# Fitting a minibinder to tRNA pseudouridine synthase A

The surface this binder covers on tRNA pseudouridine synthase A from Thermococcus kodakarensis is part helix and part loop. A phenylalanine and several leucines form a nonpolar patch beside a proline-rich stretch, with arginines, lysines and glutamates around them.

Target sequence: MKLALRVAYDGSAFYGFQRQPGVRTVEGEIIKVLQKLGIIESPEKNDFKGASRTDRGVSAFFNVVSFVPSERPDLARPEVLNHHLSDVWVLGIAEVPDDFHPRFWAKFKTYRYYLVNEGFDLSAMRECASLFVGRHDFSAFAKLEPGRDPIREVERVEVIERQGYLVIEVQGKSFLWEMVRRIVNALRFCGLGLLEAEEVERMLSGEYGKKIPPAPPEGLVLWHIEYPGIGFEGDEKGIKKARRDIFERYSRALTRAALFGDFLLEY

Starting binder sequence: RERRRYDYDEAERMADQLFSWMDRPEPTEDPEDDEDVEFILYLILRNVPDDNLAGREYVRARYEQTRARRDRLREEARQ

A model of the two together, with the target as the first chain:
């Protein structure tokens, strides 16, 4: 029996998803709790895997970890796990096939980037956004390891207007390192008229000699991973605790945004 | 208020805005991260008005300094 957890987390509390010596990571915190409860002995013995390695400061609403429990699989529930976790929330659990792999079974991922609306020309921004859809050379939009294939397929890029901010949503099967955050900055530059659509086209053909710098990680959220045929089930108490914790963060952030908003009005 | 001082402020405001959109606005030990700073400076330089001579000189000097530092780091890494 293999289990998969759907997890959400506040990335600002972590040095990234993947375990690193001496620093707090999302993966490390989940493993510690699973070991403390006797659910796993070690990540190696229990085949612990994650779906996506988000960078330091990047959040998730939908990342996935999987493992084969040793004992006490009955304790692998959102209610129990959320009682022991901080800044990470288990929002669902699934029993999955023995050959399930959270990275390789993913049909697509959806990222969101939240940014303040700084007076962007949304028509220009959306024109540029449409150019990223399809199969392209993304070397101008990635921190690329030597020998890594820069070709990727992006299925959708959408600019969603909200009150005072934008949400840029990007969907694809896989992404290069920092790719979404570099696309976001290209769209910002387009929205201010500082980068033209023709330049974006040249970048996507591999004919442009410069790389777009990445946006800050704090605005990026791994929003969804699609696994056909797998349903993650939450429980009432686990979800209630997660909602309470998330609301506290929302309330504090809104209070500070409101007061600084008034400071700016007085200037 | 002198015109030169005023032109300089415009270039600084543009730099402040664009650098606020960077993940790593400070130099790092990784010379490839300097390319991020260089792109921002390049973008500012080509968008500073032609008659803002002080602002263009400020941005051009920063761009050349960043490029020179990158070239030194790449040369050191090859040895």
């Amino acid at each position: 029996m293999k289990l998969a957890l759907r997890v959400a987390y506040d990335g600002s509390a972590f040095y990234g998803f993947q375990r690193q010596p001496g620093v707090r990571t999302v993966e490390g915190e989940i493993i510690k709790v699973l070991q403390k409860l006797g659910i796993i002995e070690s990540p190696e013995k229990n085949d612990f895997k994650g779906a996506s390695r988000t960078d330091r400061g990047v959040s998730a609403f939908f990342n996935v970890v999987s493992f084969v429990p040793s004992e006490r699989p009955d304790l692998a529930r959102p209610e129990v796990l959320n009682h022991h976790l901080s800044d990470v929330w288990v929002l669902g659990i699934a029993e999955v096939p023995d050959d399930f792999h959270p990275r390789f079974w993913a049909k697509f991922k959806t990222y969101r980037y939240y940014l303040v609306n700084e007076g962007f020309d949304l028509s220009a921004m959306r024109e540029c956004a449409s150019l990223f859809v399809g199969r392209h050379d993304f070397s101008a939009f990635a921190k690329l390891e030597p020998g890594r294939d820069p070709i990727r397929e992006v299925e959708r890029v959408e600019v969603i207007e909200r009150q005072g901010y934008l949400v840029i949503e990007v969907q694809g099967k896989s992404f290069l390192w920092e790719m979404v955050r570099r696309i976001v900055n290209a769209l910002r530059f387009c929205g201010l008229g500082l980068l033209e659509a023709e330049e974006v086209e040249r970048m996507l053909s591999g004919e442009y000699g410069k790389k777009i710098p990445p946006a800050p990680p704090e605005g990026l959220v791994l929003w969804h991973i699609e696994y056909p045929g797998i349903g993650f089930e939450g429980d009432e108490k686990g979800i209630k605790k997660a909602r309470r914790d998330i609301f506290e963060r929302y309330s504090r952030a809104l209070t500070r945004a409101a007061l600084f908003g008034d400071f700016l009005l007085e200037y | 208020r002198e015109r030169r001082r005023y032109d300089y402020d415009e270039a600084e405001r543009m730099a402040d805005q664009l650098f606020s959109w960077m993940d790593r606005p400070e130099p790092t030990e990784d010379p490839e991260d300097d390319e991020d700073v260089e792109f921002i400076l390049y973008l500012i330089l080509r968008n500073v008005p032609d008659d803002n001579l002080a602002g263009r000189e400020y941005v051009r000097a920063r761009y050349e300094q960043t490029r020179a530092r990158r070239d030194r780091l790449r040369e050191e890494a090859r040895q």

The binder has 79 residues, so higher numbers always belong to the target, and the rest are the binder's unless marked otherwise. Each candidate is made from the best design so far, called the template, and compared with it. Every structure and outcome here is a computed prediction, not a measurement.

## Q17L + N47H

Judge the Q17L + N47H candidate: does predicted binding drop? No, it climbs. In the binder's second helix, H47 rests against target L194, as the asparagine does. In the first helix, Q17 grazes target E118 and L192, while L17 grazes only E118. These small differences don't explain the gain or show which replacement supplies it. Both go into the template.

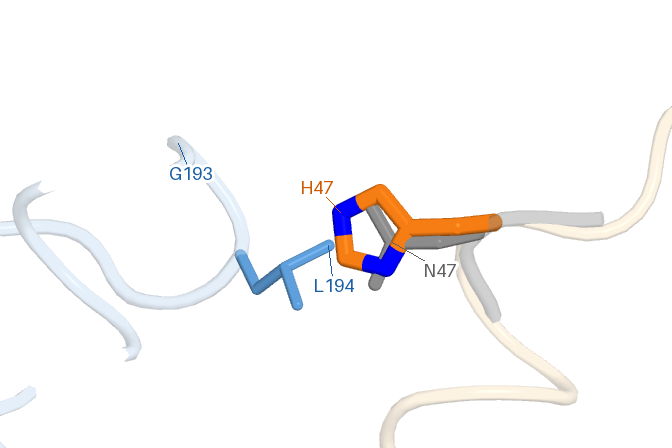
N47H beside target G193 and L194, with the old side chain gray, the new one orange and target residues blue. The close-ups each come from a single predicted structure, whose polar contacts are dashed; the description keeps to bonds found in a majority of the models.

## D23E

Should D23E be considered a gain-of-binding replacement? No, it is predicted to lose binding. D23, in the first helix, forms a salt bridge with target R181, makes a backbone-to-backbone hydrogen bond with P214, and lies against P214 and P217. Glutamate keeps the bridge and P217 but loses both links to P214. The charge is the same, so the extra methylene probably spoils the fit against the proline-rich loop. D23 stays.

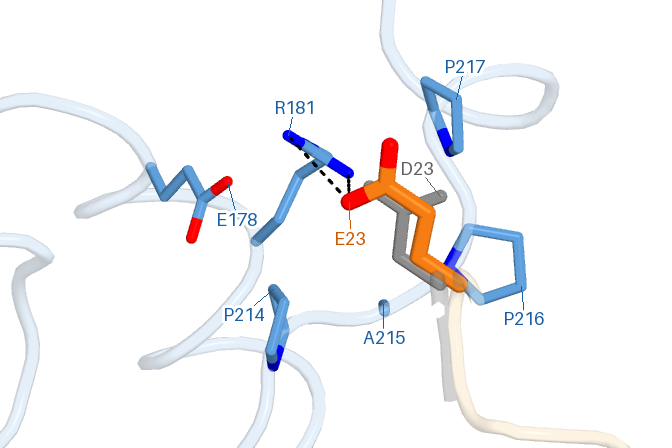
D23E with target E178, R181, P214 and P217.

## W21D

Does W21D make this a better or a worse binder? A far worse one, by prediction. W21 spreads its rings across target E118, F120, R188, F189 and L192, and its backbone hydrogen-bonds to N185. With aspartate, no reliable bound arrangement emerges. A short, charged side chain likely covers little of this largely nonpolar surface and is costly to strip of water. The template is unchanged.

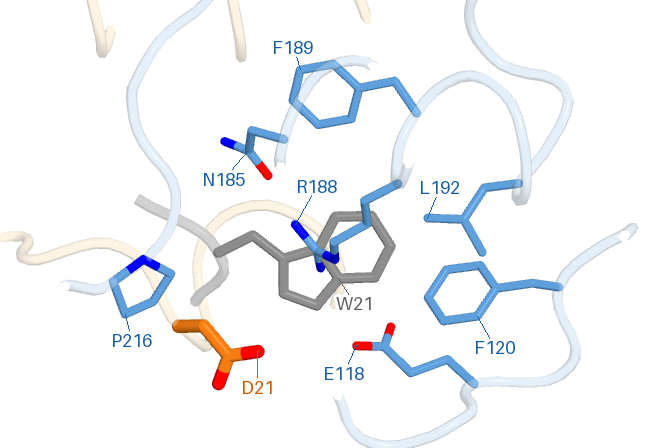
W21D among target E118, F120, R188, F189 and L192.

## L17K + F39E + H47F

Does predicted binding drop with L17K + F39E + H47F? Yes, steeply, and the binder can no longer be placed with confidence. In the template, L17 skims target E118 and H47 touches L194, while F39 in the second helix nestles among F189, M203, K210, I212 and P213. Putting a charge in that greasy niche is the likeliest cause, although the three replacements aren't separated. None is kept.

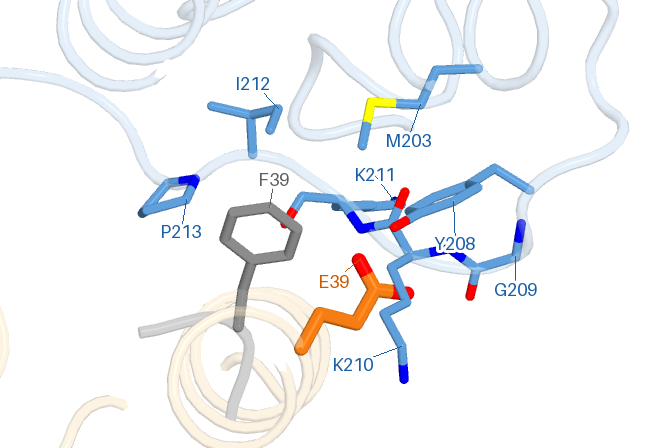
F39E laid onto the earlier design's pose, near target M203, K210, I212 and P213.

## W21L + D36N

Is W21L + D36N a gain-of-binding candidate? Yes, it gains predicted binding. Leucine gives up most of tryptophan's reach but still leans on target R188, and its backbone now hydrogen-bonds to both N185 and R188. In the second helix, N36 keeps aspartate's contact with P213 and loses the salt bridge to R182. Nearby, binder E32 settles against target K143 as D33 loses its bridge there.

Neither replacement can be credited alone, but position 21 apparently tolerates a smaller side chain that is still nonpolar. Both join the template.

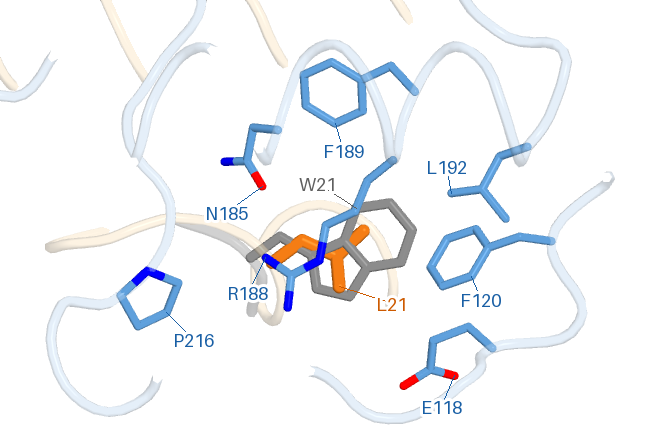
W21L with target F120, N185, R188, F189 and L192.

## L43F + R46K + H47E

Would you expect a better or a worse binder from L43F + R46K + H47E? The prediction is much worse. All three sit in the second helix. F43 keeps leucine's contact with target F189 and adds L195 and Y208. K46 retains the salt bridge to E199 and adds a hydrogen bond to the L194 backbone. E47 only brushes G193 and L194, where histidine sits against L194.

The binder shifts, picking up contacts through Y6 and R13 but losing L21's backbone hydrogen bonds and D23's bridge to R181. Extra bulk at 43 or charge beside a target leucine could be responsible. The template stands.

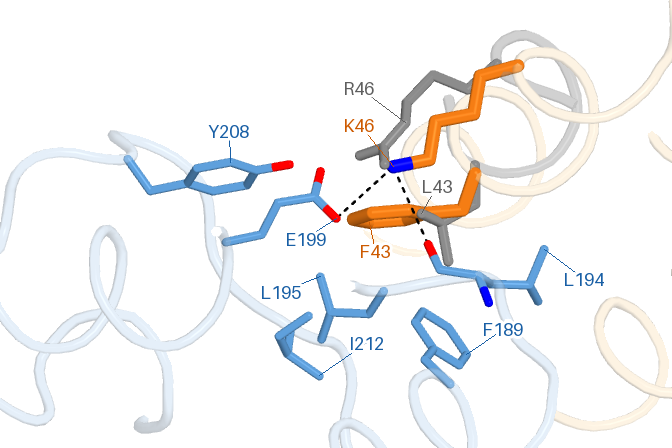
L43F and R46K with target F189, L194, L195, E199 and Y208.

## I40L

Judge I40L: does predicted binding fall? Yes, sharply. Both side chains reach from the second helix to target F189 and P213, so the local contacts don't explain the size of the loss. Elsewhere, D23 stops resting against P214 and P216, which hints that leucine's different branching alters how the binder sits. I40 stays.

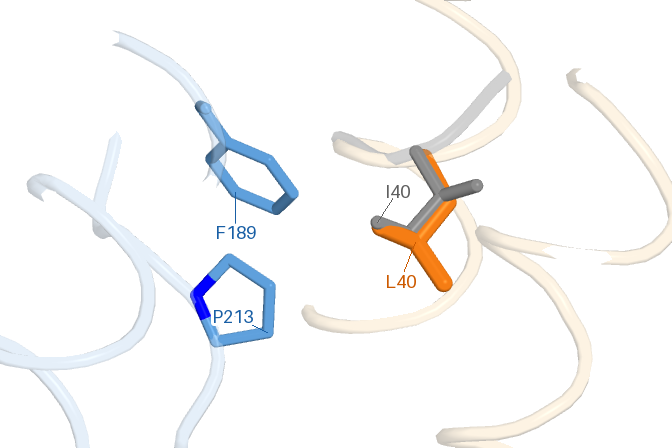
I40L beside target F189 and P213.

## P25I

Should P25I count as a gain of binding? No, predicted binding declines. Neither residue at this loop position makes lasting contact with the target, yet the binder moves. M14 meets target L192, and L21 trades its R188 contact and backbone hydrogen bonds for F189 and P216. Proline restricts the backbone, so removing it may act indirectly through the shape of the loop. The candidate is set aside.

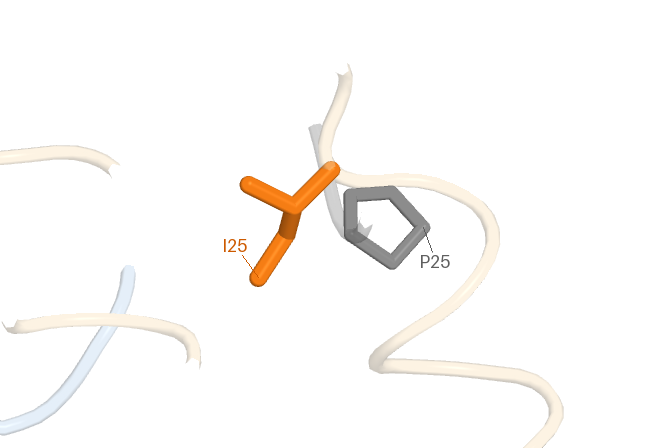
P25I, with no target residue close enough to be drawn.

## L18M + M22F + D23F

Does L18M + M22F + D23F give a better or a worse binder? A far worse one, as modelled. Along the first helix, M18 keeps leucine's contact with target L194 and adds F189. F22 loses methionine's hold on P213 and only skims N185 and F189. F23 finds no stable partner, giving up aspartate's bridge to R181 and its links to P214, P216 and P217. Losing those anchors plausibly outweighs the added nonpolar surface, though no replacement is isolated. None carries forward.

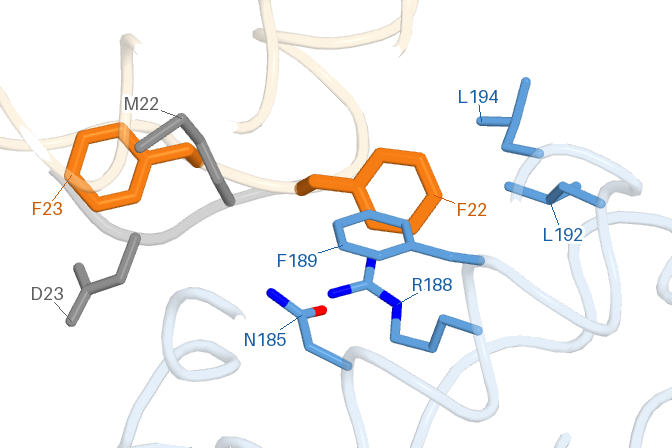
D23F and M22F, with the old binder laid onto the new pose, near target N185, R188 and F189.

## Y6L + P25I

Does predicted binding drop with Y6L + P25I? Yes, it drops. Both are loop positions without steady target contacts in the template. L6 just reaches target L194, and I25 still has no partner. As with P25I alone, L21 moves from R188 to F189 and P216 and loses its backbone hydrogen bonds, suggesting that Y6L fails to offset the same disturbance. The template is unchanged.

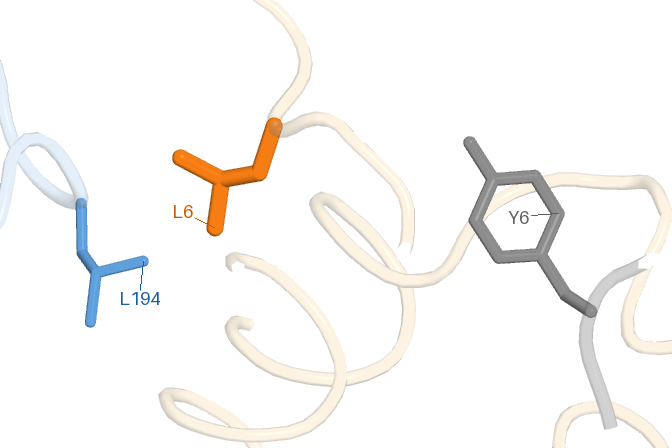
Y6L near target L194, with the old binder laid onto the new pose.

## L21W + D23E + Y42D

Should L21W + D23E + Y42D be considered a gain-of-binding candidate? No, the predicted loss is large. W21 recovers its broad contact around target F120, F189 and L192. E23 keeps the R181 bridge but lets go of P214 and P216. In the second helix, Y42's hydrogen bond to Y208 and contact with K210 give way to a D42 salt bridge with K210. D23E is a suspect because it also hurts alone, but the others may contribute. All three are dropped.

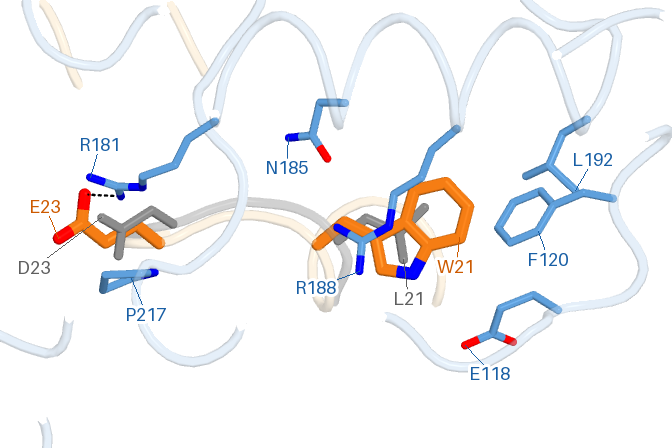
L21W and D23E with target F120, R181, R188, L192 and P217.

## I40N + Y42D + Q79R

Can you assess whether I40N + Y42D + Q79R makes a better or a worse binder? A better one, by prediction. N40 only lightly touches target F189 and P213, where isoleucine sits firmly. D42 again exchanges tyrosine's contacts for a salt bridge with K210. Position 79, at the binder's end, has no regular partner either way.

The binder shifts, bringing Y6 against L194 and M14 against L192, while R13 hydrogen-bonds to the E118 backbone. L21's backbone hydrogen bonds and D23's bridge to R181 disappear. A similar exchange accompanies the loss with L43F + R46K + H47E, so it cannot explain the gain by itself. All three replacements enter the template, with their separate contributions unknown.

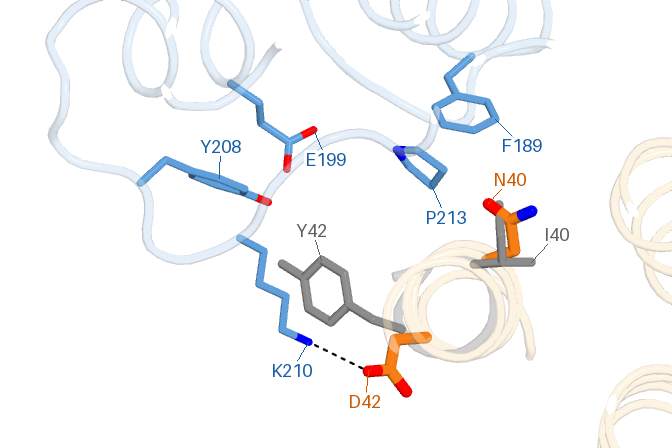
I40N and Y42D with target F189, Y208, K210 and P213.

## R3N + D30E

Judge R3N + D30E: does predicted binding drop? Yes, heavily, leaving no dependable picture of the complex. Both loop residues form salt bridges in the template, R3 with target E199 and D30 with K143. Asparagine removes the first charge and glutamate lengthens the reach of the second, so either could upset a useful pairing. R3 and D30 stay.

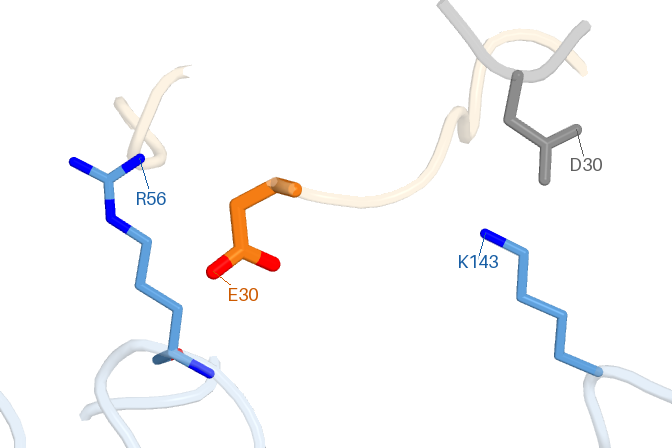
D30E laid onto the earlier design's pose, near target R56 and K143.

## N36S

Is N36S a gain-of-binding replacement? No, it loses predicted binding. Serine touches target P213 just as asparagine does. The losses lie farther away, in R24's salt bridge to E218 and H47's hydrogen bond to the G193 backbone. The smaller side chain may let the second helix settle differently. N36 remains.

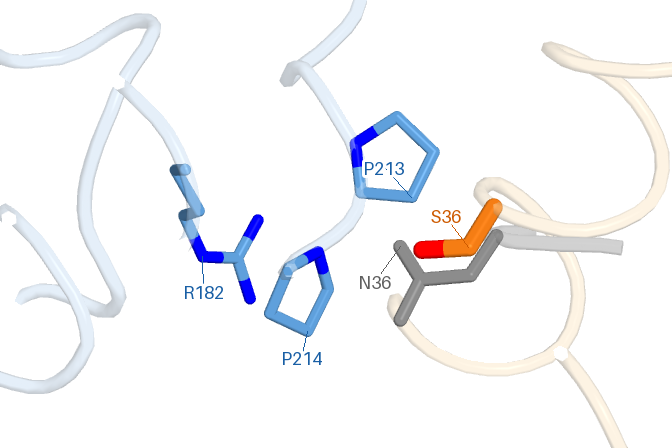
N36S with target R182, P213 and P214.

## L17E + D42K

Does L17E + D42K yield a better or a worse binder? A much worse one is predicted, with no convincing placement on the target. L17 now lies against target E118 and L192, and D42 pairs with K210. In that arrangement, the replacements would put glutamate beside glutamate and lysine beside lysine. Repulsion at either site is a reasonable explanation, and neither replacement is kept.

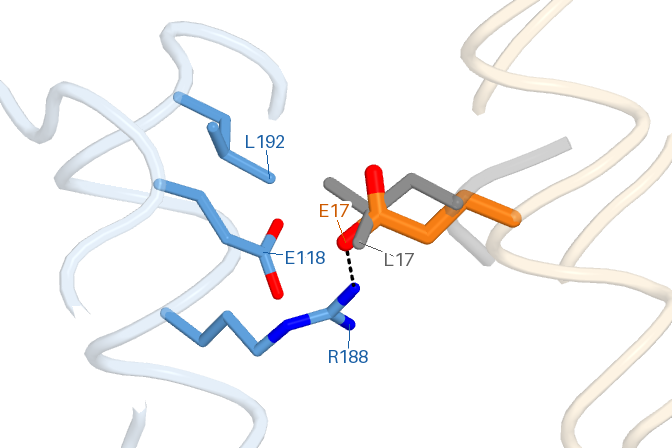
L17E with target E118, R188 and L192.

## P25I

Judge P25I on the current template: does predicted binding drop? No, it climbs. Here the loop already reaches the target, with P25 against P217. Isoleucine lies against P216 instead, and neighbouring R24 gains close contact with E218. The same replacement hurts when position 25 has no partner, so the binder's shifted position probably gives this nonpolar side chain a proline ring to cover. P25I is kept.

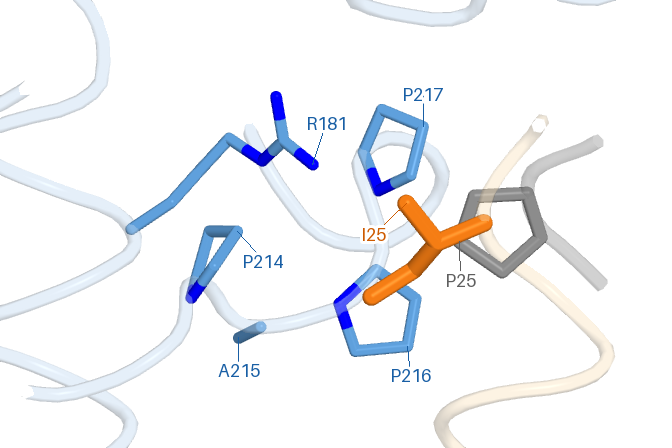
P25I with target R181, P214, P216 and P217.

## What this target wants from a binder

The best design carries Q17L + W21L + P25I + D36N + I40N + Y42D + N47H + Q79R. It is predicted to bind far better than the start, with a confidently modelled interface.

Final binder sequence: RERRRYDYDEAERMADLLFSLMDRIEPTEDPEDDENVEFNLDLILRHVPDDNLAGREYVRARYEQTRARRDRLREEARR

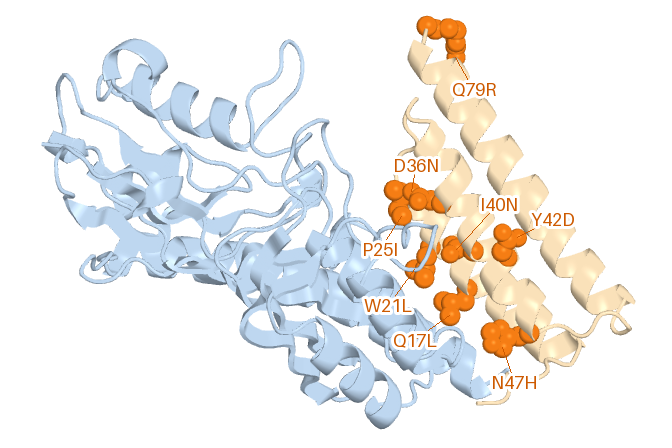
The whole final complex, with the target pale blue, the binder pale orange and side chains that differ from the start as orange spheres.

The predictions favor a nonpolar centre. Binder M14, L17, L18, F39 and L43 cover target F189, L192 and L194, with Y6 and H47 also meeting L194. The F39 ring extends to the loop from K210 to P213. Leucine suits position 21, against R188 and P216, and isoleucine suits 25 once that loop reaches the target. Beside P213, asparagine is preferred to serine at 36.

Around that centre, they favor complementary charges. Acidic E26, D30, E32 and D42 pair with target R56, K143, R182 and K210, respectively, while binder R1, R24 and R46 pair with target E196, E218 and E199.

They disfavor aspartate at 21 and, on the templates tested, the seemingly mild D23E and I40L. Combined replacements also warn, less specifically, against charge at 17 or 39, lysine at 42, and disturbing the loop charges at 3 and 30. These preferences can depend on how the binder sits, so a replacement rejected in one arrangement may be worth retesting in another.